# An antibody Fv against a basic surface of a Bosea protein

One arginine stood out at this site. It projected from a loop of the target and, in the starting model, was met by both antibody chains at once. The target was an RNA polymerase alpha subunit C-terminal domain-containing protein from Bosea, and the binder was an antibody Fv, with heavy chain (HC) and light chain (LC) variable domains. Every structure and binding change described here was computed, and none was measured.

Target sequence: MPHRLPRVARNVLLHGRYAHVGGRSLKQRGQKLSEIAAAYSLGELLEEPGIGLTRAREIEAWLNLQGLGLRPAVPIAMTASAPANLGG

Starting design: VH: EVQLVESGGGLVQPGGSLRLSCAASGFTFSYYVMNWVRQAPGKGLEWVSYIFKSGGTAYYADSVKGRFTISRDNAKNSLYLQMNSLRAEDTAVYYCARLNSGGTDGYDYEGFDYWGQGTLVTVSS VL: DIVMTQSPLSLPVTPGEPASISCRSSQSVEDSFGDNYLDWYLQKPGQSPQLLIYLASNRASGVPDRFSGSGSGTDFTLKISRVEAEDVGVYYCMQKLDDPTFGQGTRLEIK

This is the structural model for those sequences.
Amino acid sequence: MPHRLPRVARNVLLHGRYAHVGGRSLKQRGQKLSEIAAAYSLGELLEEPGIGLTRAREIEAWLNLQGLGLRPAVPIAMTASAPANLGG
Amino acid sequence: EVQLVESGGGLVQPGGSLRLSCAASGFTFSYYVMNWVRQAPGKGLEWVSYIFKSGGTAYYADSVKGRFTISRDNAKNSLYLQMNSLRAEDTAVYYCARLNSGGTDGYDYEGFDYWGQGTLVTVSS
Amino acid sequence: DIVMTQSPLSLPVTPGEPASISCRSSQSVEDSFGDNYLDWYLQKPGQSPQLLIYLASNRASGVPDRFSGSGSGTDFTLKISRVEAEDVGVYYCMQKLDDPTFGQGTRLEIK
């Protein structure tokens, strides 16, 4: 049972790049941590302050136990067909 | 050292507009959720708005929704509040506040750990 | 909105004596992980607010140990073990489980 994510990982999900996926309030986001986590790719998790590879794999394993996973890397076919979307 | 400096306050007539700015320094601005909190003269504190790190999602207090727009420019370390359709009840000192979520240096959600000195907005006929 | 109610609203204190401020929320500010999303802020005269206590009981960096926070769920207390002249100001509790909301403030004064 993994049960619980470590506090550092929870705080990153509650306040990070995809926190809005869980909703407006901390209460709503706390009830949707798996949806928030599943919005990340591995690379995006590694960009979050306080998340190194060990923490990122921990989040992935926690999702996997729930039948979920991180967002997969962009397929090579999609990368080849969408290079023009690299602007910011 | 962490600094937040608000500017853009002033006197404006009801129905008018102002744009507030908050210049941030001494920390990696893009790592933090940013907020506006206001205080009417002689009154308590009222949260106004916050914006997530990327600037793509923001939320507002009901009292300002539809009239105020929070935005950020992470390349310029700056937070903004566009205030339209101003009313007398919007008269307040407006503070820029950093939300320390614990993901940068700590393990806990520390709340509003740094505040600017505020900028006064007066809405008066 | 979660309504935060402070008591007392005015607190005259003799220097060196303890002070206690109560904060009550209209609904629990404790999440499913047992964390209480309740902060205390001090606004000294003419200054911006400053964080004193976060998550009900943790002192922010640089805050003297005479300040302590306690409570859970809907009832919270800030205590100052020995009030000093520099502690004068308005104390606000704030919940951050939902959109942030502040108590009305407690003005601490030296009598």

Numbering runs sequentially along each chain and follows no antibody scheme. Binder residues carry HC or LC, and all others belong to the target.

That arginine, Arg24, formed a salt bridge with LC Asp99, lay against HC Tyr59 and hydrogen-bonded to the backbone of HC Tyr60, with the like charge of HC Lys65 close by. Elsewhere, LC CDR1 faced Arg4, Arg7 and Arg10, LC CDR3 met Leu26 and Lys27, and HC CDR3 covered His15. Each variant was built on and compared with the template, meaning the best design up to that point.

## LC CDR3 at Leu26 and Lys27

The first variant combined HC Lys53Ser/LC Leu97Glu. HC Lys53 had formed a salt bridge with Glu48, while LC Leu97 had made main-chain hydrogen bonds with Leu26 and Lys27 and rested against Lys27. Predicted affinity fell steeply, and the starting design remained the template. The variant could not be placed reliably on the target, so there were no new contacts to read. Losing the salt bridge or putting a carboxylate in a partly greasy spot might each have been costly, but the two could not be separated.

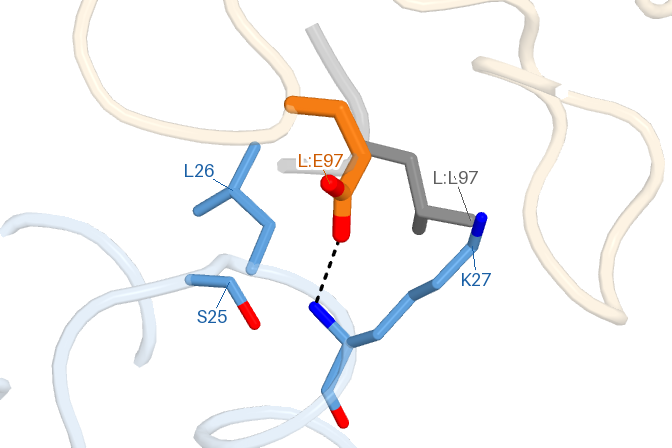
LC Leu97Glu is shown near Ser25, Leu26 and Lys27, with the old side chain in gray, the new one in orange and target residues in blue. Only one of the repeated predictions is pictured each time, with dashes for its possible hydrogen bonds; only those that persist from model to model count as bonds in the text.

Next came LC Lys96Arg/Leu97Phe. LC Lys96 had only grazed Leu26, and LC Leu97 had been paired with the Leu26–Lys27 backbone. This variant was expected to bind more tightly, and it became the template. LC Arg96 still only grazed Leu26, whereas LC Phe97 kept the backbone bonds and lay against both Leu26 and Lys27. Further away, LC Asp31 gained a salt bridge with Arg10. A small adjustment of the LC loops may have helped, but neither edit could be credited alone.

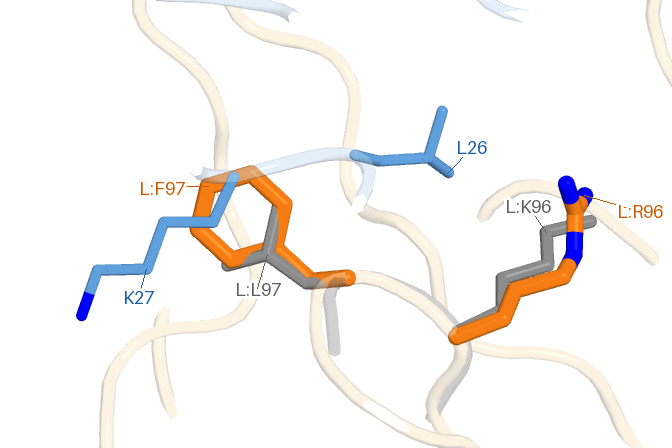
LC Lys96Arg/Leu97Phe is shown with Leu26 and Lys27.

LC Phe97Trp enlarged the ring that now covered Leu26 and Lys27. The edit was neutral for predicted binding and was not kept. Tryptophan made the same backbone bonds and touched the same residues, which suggested that there was room for an indole but little for it to gain.

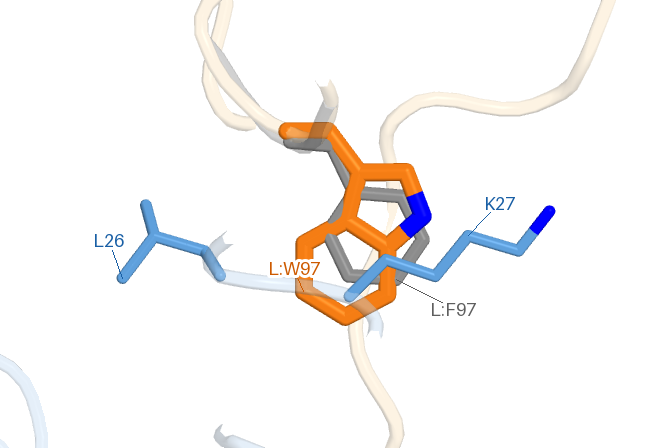
LC Phe97Trp is shown with Leu26 and Lys27.

## HC CDR1 and CDR2, at Pro49 and Ala19

HC Tyr31Trp replaced a tyrosine that, in this template, only brushed Pro49. Set against the template, the variant was indistinguishable in modelled binding and was left behind. The indole did settle more fully onto Pro49. Aromatic rings often stack well on proline, but this contact was perhaps too peripheral to matter.

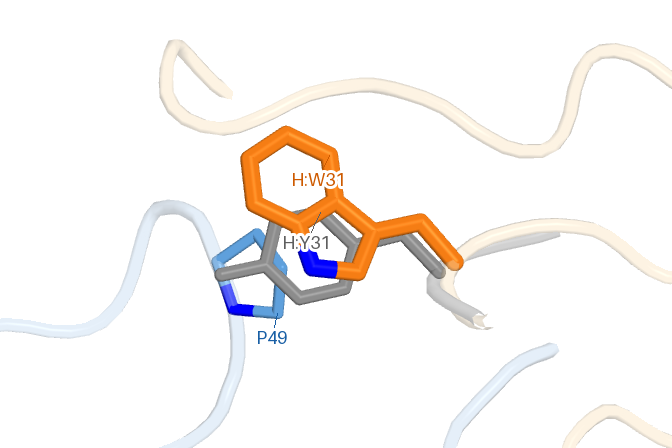
HC Tyr31Trp is shown with Pro49.

In HC Phe52Ile/LC Asp98Asn, the HC phenylalanine had been nestled against Ala19, His20 and Arg29, and the LC aspartate had made glancing contact with Ser25. Computed affinity dropped sharply, and the template stood. No trustworthy binding arrangement emerged. A branched isoleucine might not replace a flat ring beside histidine and arginine, though removing a negative charge near so basic a surface could also have hurt.

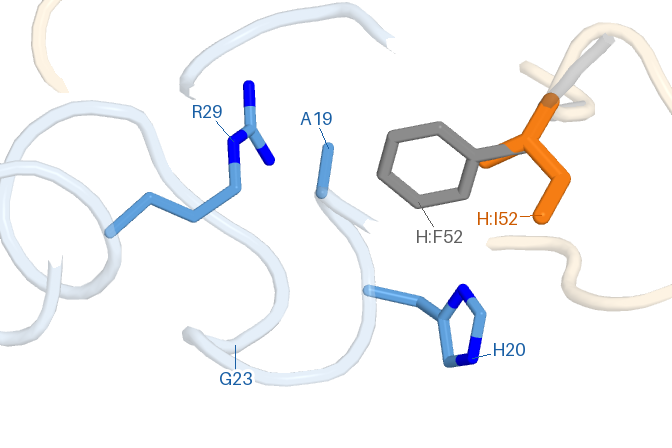
HC Phe52Ile, laid onto the template's pose, is shown with Ala19, His20, Gly23 and Arg29.

## HC CDR3 at His15

HC Tyr109Phe took the hydroxyl off a ring that lay against His15. One would expect this variant to bind about as tightly as the template, and it was not adopted. The phenylalanine touched Asn11, Leu14 and Leu26 as well as His15, while HC Tyr107 lost its contact with Val8. The loop appeared to have traded one patch of packing for another, and the hydroxyl seemed dispensable.

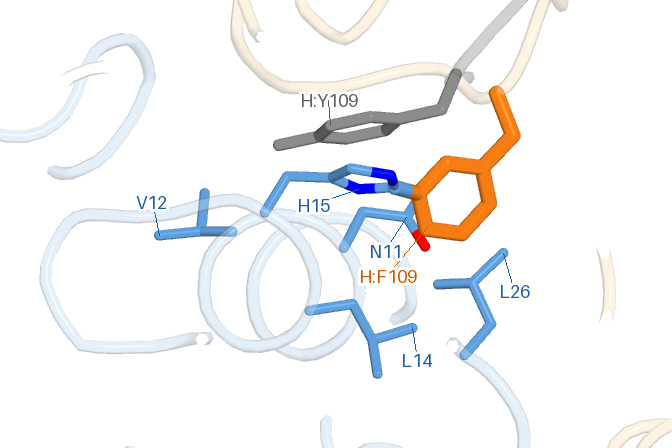
HC Tyr109Phe is shown with Asn11, Val12, Leu14, His15 and Leu26.

## LC CDR1 among Arg4, Arg7 and Arg10

LC Phe33Tyr added a hydroxyl to a ring that sat against Arg4, Arg10 and Leu33. The edit improved predicted binding and was carried into the template. The tyrosine lay against Arg4, Arg7 and Arg10, no longer engaging Leu33. It hydrogen-bonded to the backbone of Leu5, and its own main chain bonded to Arg7. Tyrosine probably suited this spot because it kept an aromatic face for the arginines while offering a polar tip to exposed target backbone.

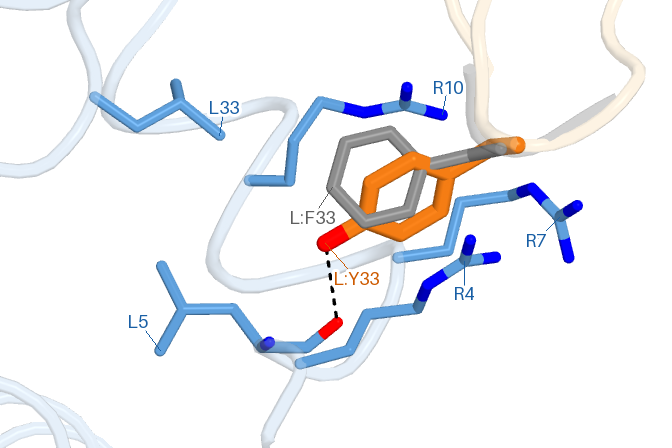
LC Phe33Tyr is shown with Arg4, Leu5, Arg7, Arg10 and Leu33.

## The two CDR3 loops, from Leu26 to Gly50

LC Phe97Trp was then tried on the new template, where the phenylalanine still lay over Leu26 and Lys27 and paired with their backbone. The modelled binding of the two designs could not be told apart, so phenylalanine stayed. Tryptophan again reproduced the existing contacts, and the change in LC CDR1 had apparently given it no new opportunity.

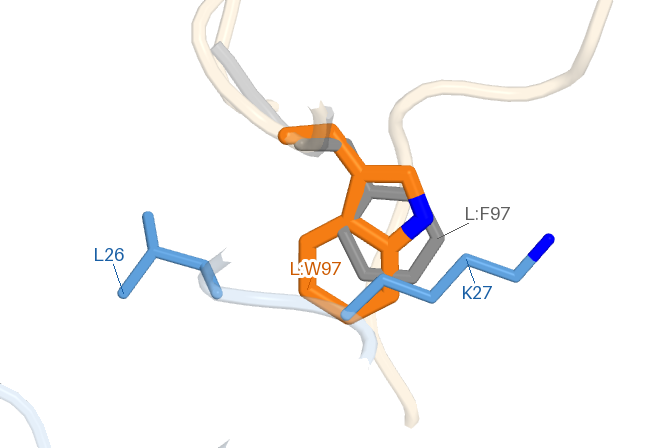
LC Phe97Trp is shown beside Leu26 and Lys27.

HC Gly103Thr/LC Phe97Ile changed a glycine that skimmed Pro49, together with that same phenylalanine at Leu26 and Lys27. Predicted affinity went down, and both edits were dropped. HC Thr103 made only light contact with Pro49 and Gly50. LC Ile97 kept the backbone bonds and the packing against Lys27, but not that against Leu26. Both new residues were beta-branched, which restricts backbone conformation, and either loop might have tolerated that poorly.

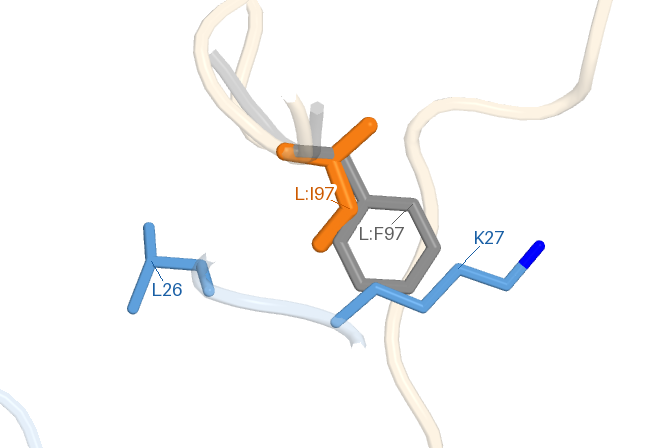
LC Phe97Ile is shown with Leu26 and Lys27.

HC Thr104Phe altered a residue whose main chain hydrogen-bonded to that of Gly50. It made no appreciable difference to computed binding and was not retained. The backbone bond disappeared and the ring just reached Pro49, so this part of the loop seemed to contribute little either way.

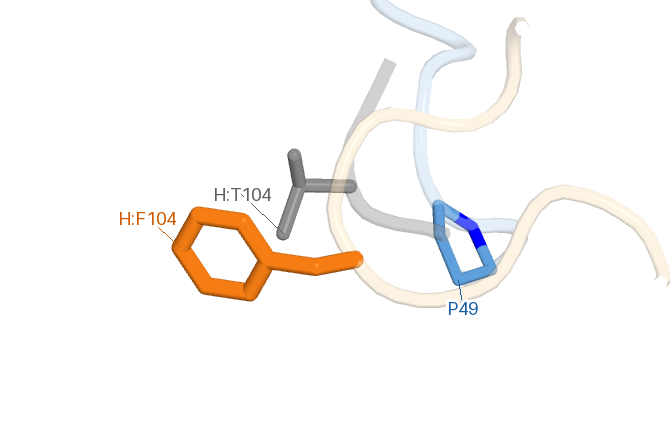
HC Thr104Phe is shown with Pro49.

## Polar contacts at His15 and Arg24

HC Tyr109Asp put a short acidic side chain in place of the ring against His15. Compared with the template, the variant was superior in predicted binding, and it took over as template. The aspartate stayed against His15 and now hydrogen-bonded to it, although HC Lys53 lost a bond to the His15 backbone. Since phenylalanine had broadened the packing here without benefit, the likely lesson was that His15 preferred a polar partner. Added negative charge may also have suited the basic target.

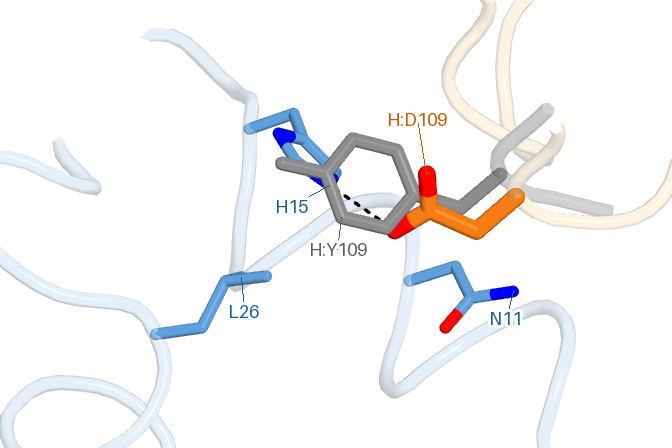
HC Tyr109Asp is shown with Asn11, His15 and Leu26.

LC Asp99Gln removed the charge from the salt-bridge partner of Arg24. The prediction was for lower affinity, and the aspartate was kept. Glutamine still hydrogen-bonded to Arg24, HC Lys53 regained its bond to the His15 backbone, and HC Tyr59 picked up Gly23. These contacts apparently could not make up for the ion pair. With HC Lys65 also near Arg24, a negative charge there may have been especially useful.

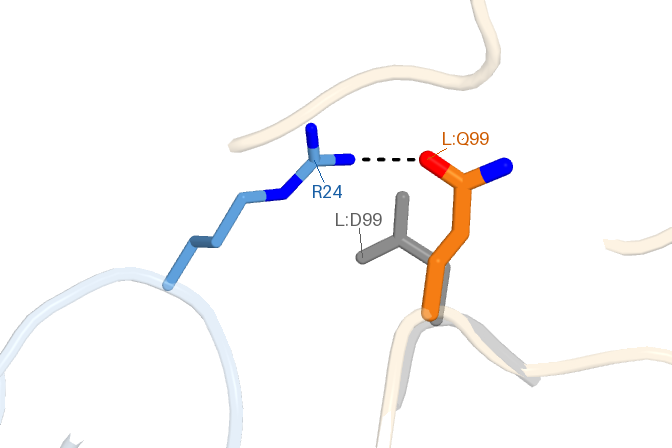
LC Asp99Gln is shown with Arg24.

## Around the CDR3 loops

HC Ser101Ala trimmed the hydroxyl from a serine resting on His15. One would expect the variant to bind just as tightly, and the template was unchanged. Alanine made the same contact, which implied that the hydroxyl had been doing little.

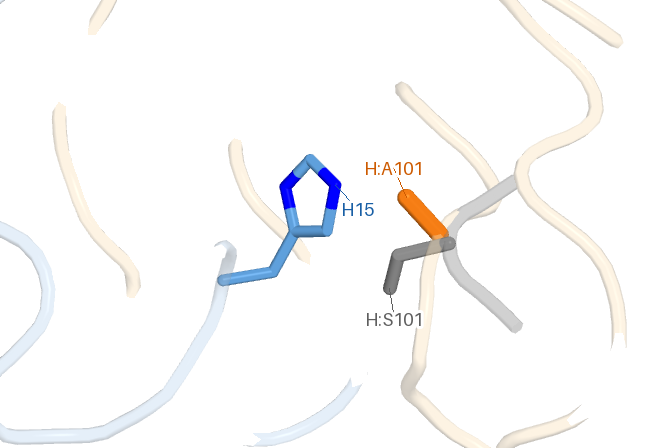
HC Ser101Ala is shown with His15.

HC Gly106Asp introduced an acid where glycine had no persistent contact with the target. This was a neutral change for modelled binding and was not taken forward. The aspartate found no steady partner either, suggesting that negative charge needed a specific contact to be useful.

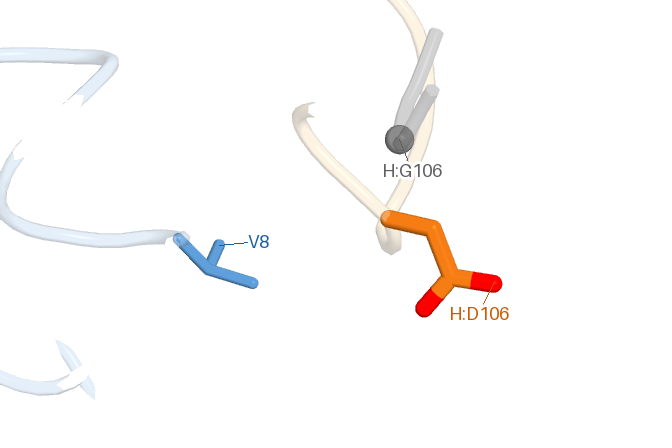
HC Gly106Asp is shown with Val8.

LC Phe97Leu restored the starting residue in place of the ring over Leu26 and Lys27, leaving LC Arg96 in position. Predicted binding was on a par with the template, which kept its phenylalanine. Leucine held the backbone bonds and the Lys27 contact but gave up the packing against Leu26. The ring was therefore not needed in this background. That cast doubt on it as the source of the earlier gain with LC Lys96Arg, and on lost Leu26 packing as the explanation for the isoleucine variant.

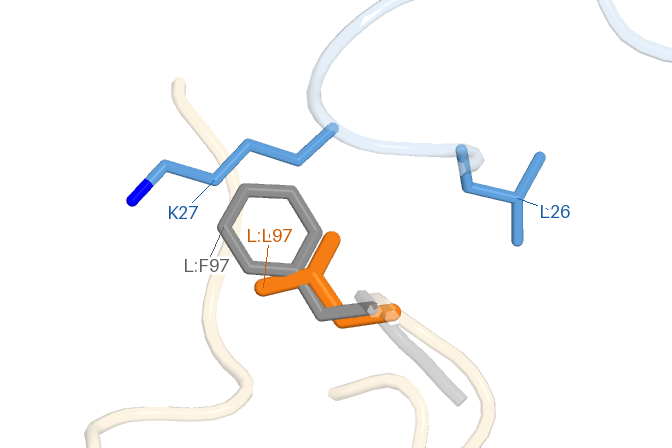
LC Phe97Leu is shown with Leu26 and Lys27.

HC Ser101Arg placed a long, basic side chain at the serine touching His15. Computed affinity stayed level, and the edit was not kept. The arginine remained against His15, reached Pro49, hydrogen-bonded to its backbone and formed a salt bridge with Glu48. These new contacts did not explain the flat result, although the cost of ordering and desolvating an arginine may have offset them.

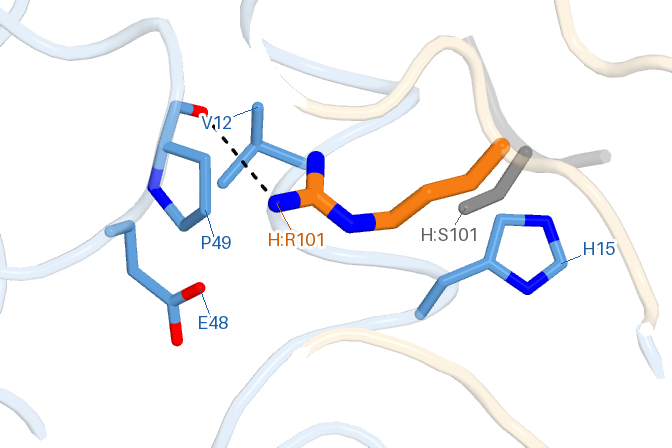
HC Ser101Arg is shown with Val12, His15, Glu48 and Pro49.

## The interface as a whole

The best design carried HC Tyr109Asp and LC Phe33Tyr/Lys96Arg/Leu97Phe. It was predicted to bind far better than the starting design, and its interface was modelled with confidence.

Final design: VH: EVQLVESGGGLVQPGGSLRLSCAASGFTFSYYVMNWVRQAPGKGLEWVSYIFKSGGTAYYADSVKGRFTISRDNAKNSLYLQMNSLRAEDTAVYYCARLNSGGTDGYDDEGFDYWGQGTLVTVSS VL: DIVMTQSPLSLPVTPGEPASISCRSSQSVEDSYGDNYLDWYLQKPGQSPQLLIYLASNRASGVPDRFSGSGSGTDFTLKISRVEAEDVGVYYCMQRFDDPTFGQGTRLEIK

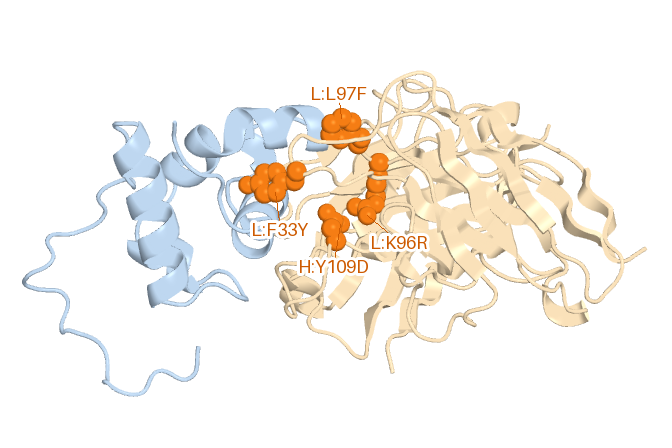
The final complex is shown with the target in pale blue, the binder in pale orange and the side chains that differ from the start as orange spheres.

The predictions favored acids placed directly against basic or polar target residues: LC Asp99 at Arg24 and HC Asp109 at His15, with LC Asp31 and LC Asp35 serving the Arg7–Arg10 patch in the final model. Among those arginines they favored tyrosine at LC 33, able both to pack and to bond to target backbone. At LC 97, leucine, phenylalanine and tryptophan all preserved the main-chain pairing with Leu26 and Lys27 and were about equally acceptable alongside LC Arg96.

The predictions argued against neutralizing LC Asp99. They also suggested keeping the HC Phe52 ring and the HC Lys53 salt bridge with Glu48, and being wary of glutamate or isoleucine at LC 97, LC Asp98Asn and HC Gly103Thr, though all of that evidence came from paired edits. Extra bulk near Pro49, an acid without a partner and changes at HC 101 brought no predicted benefit.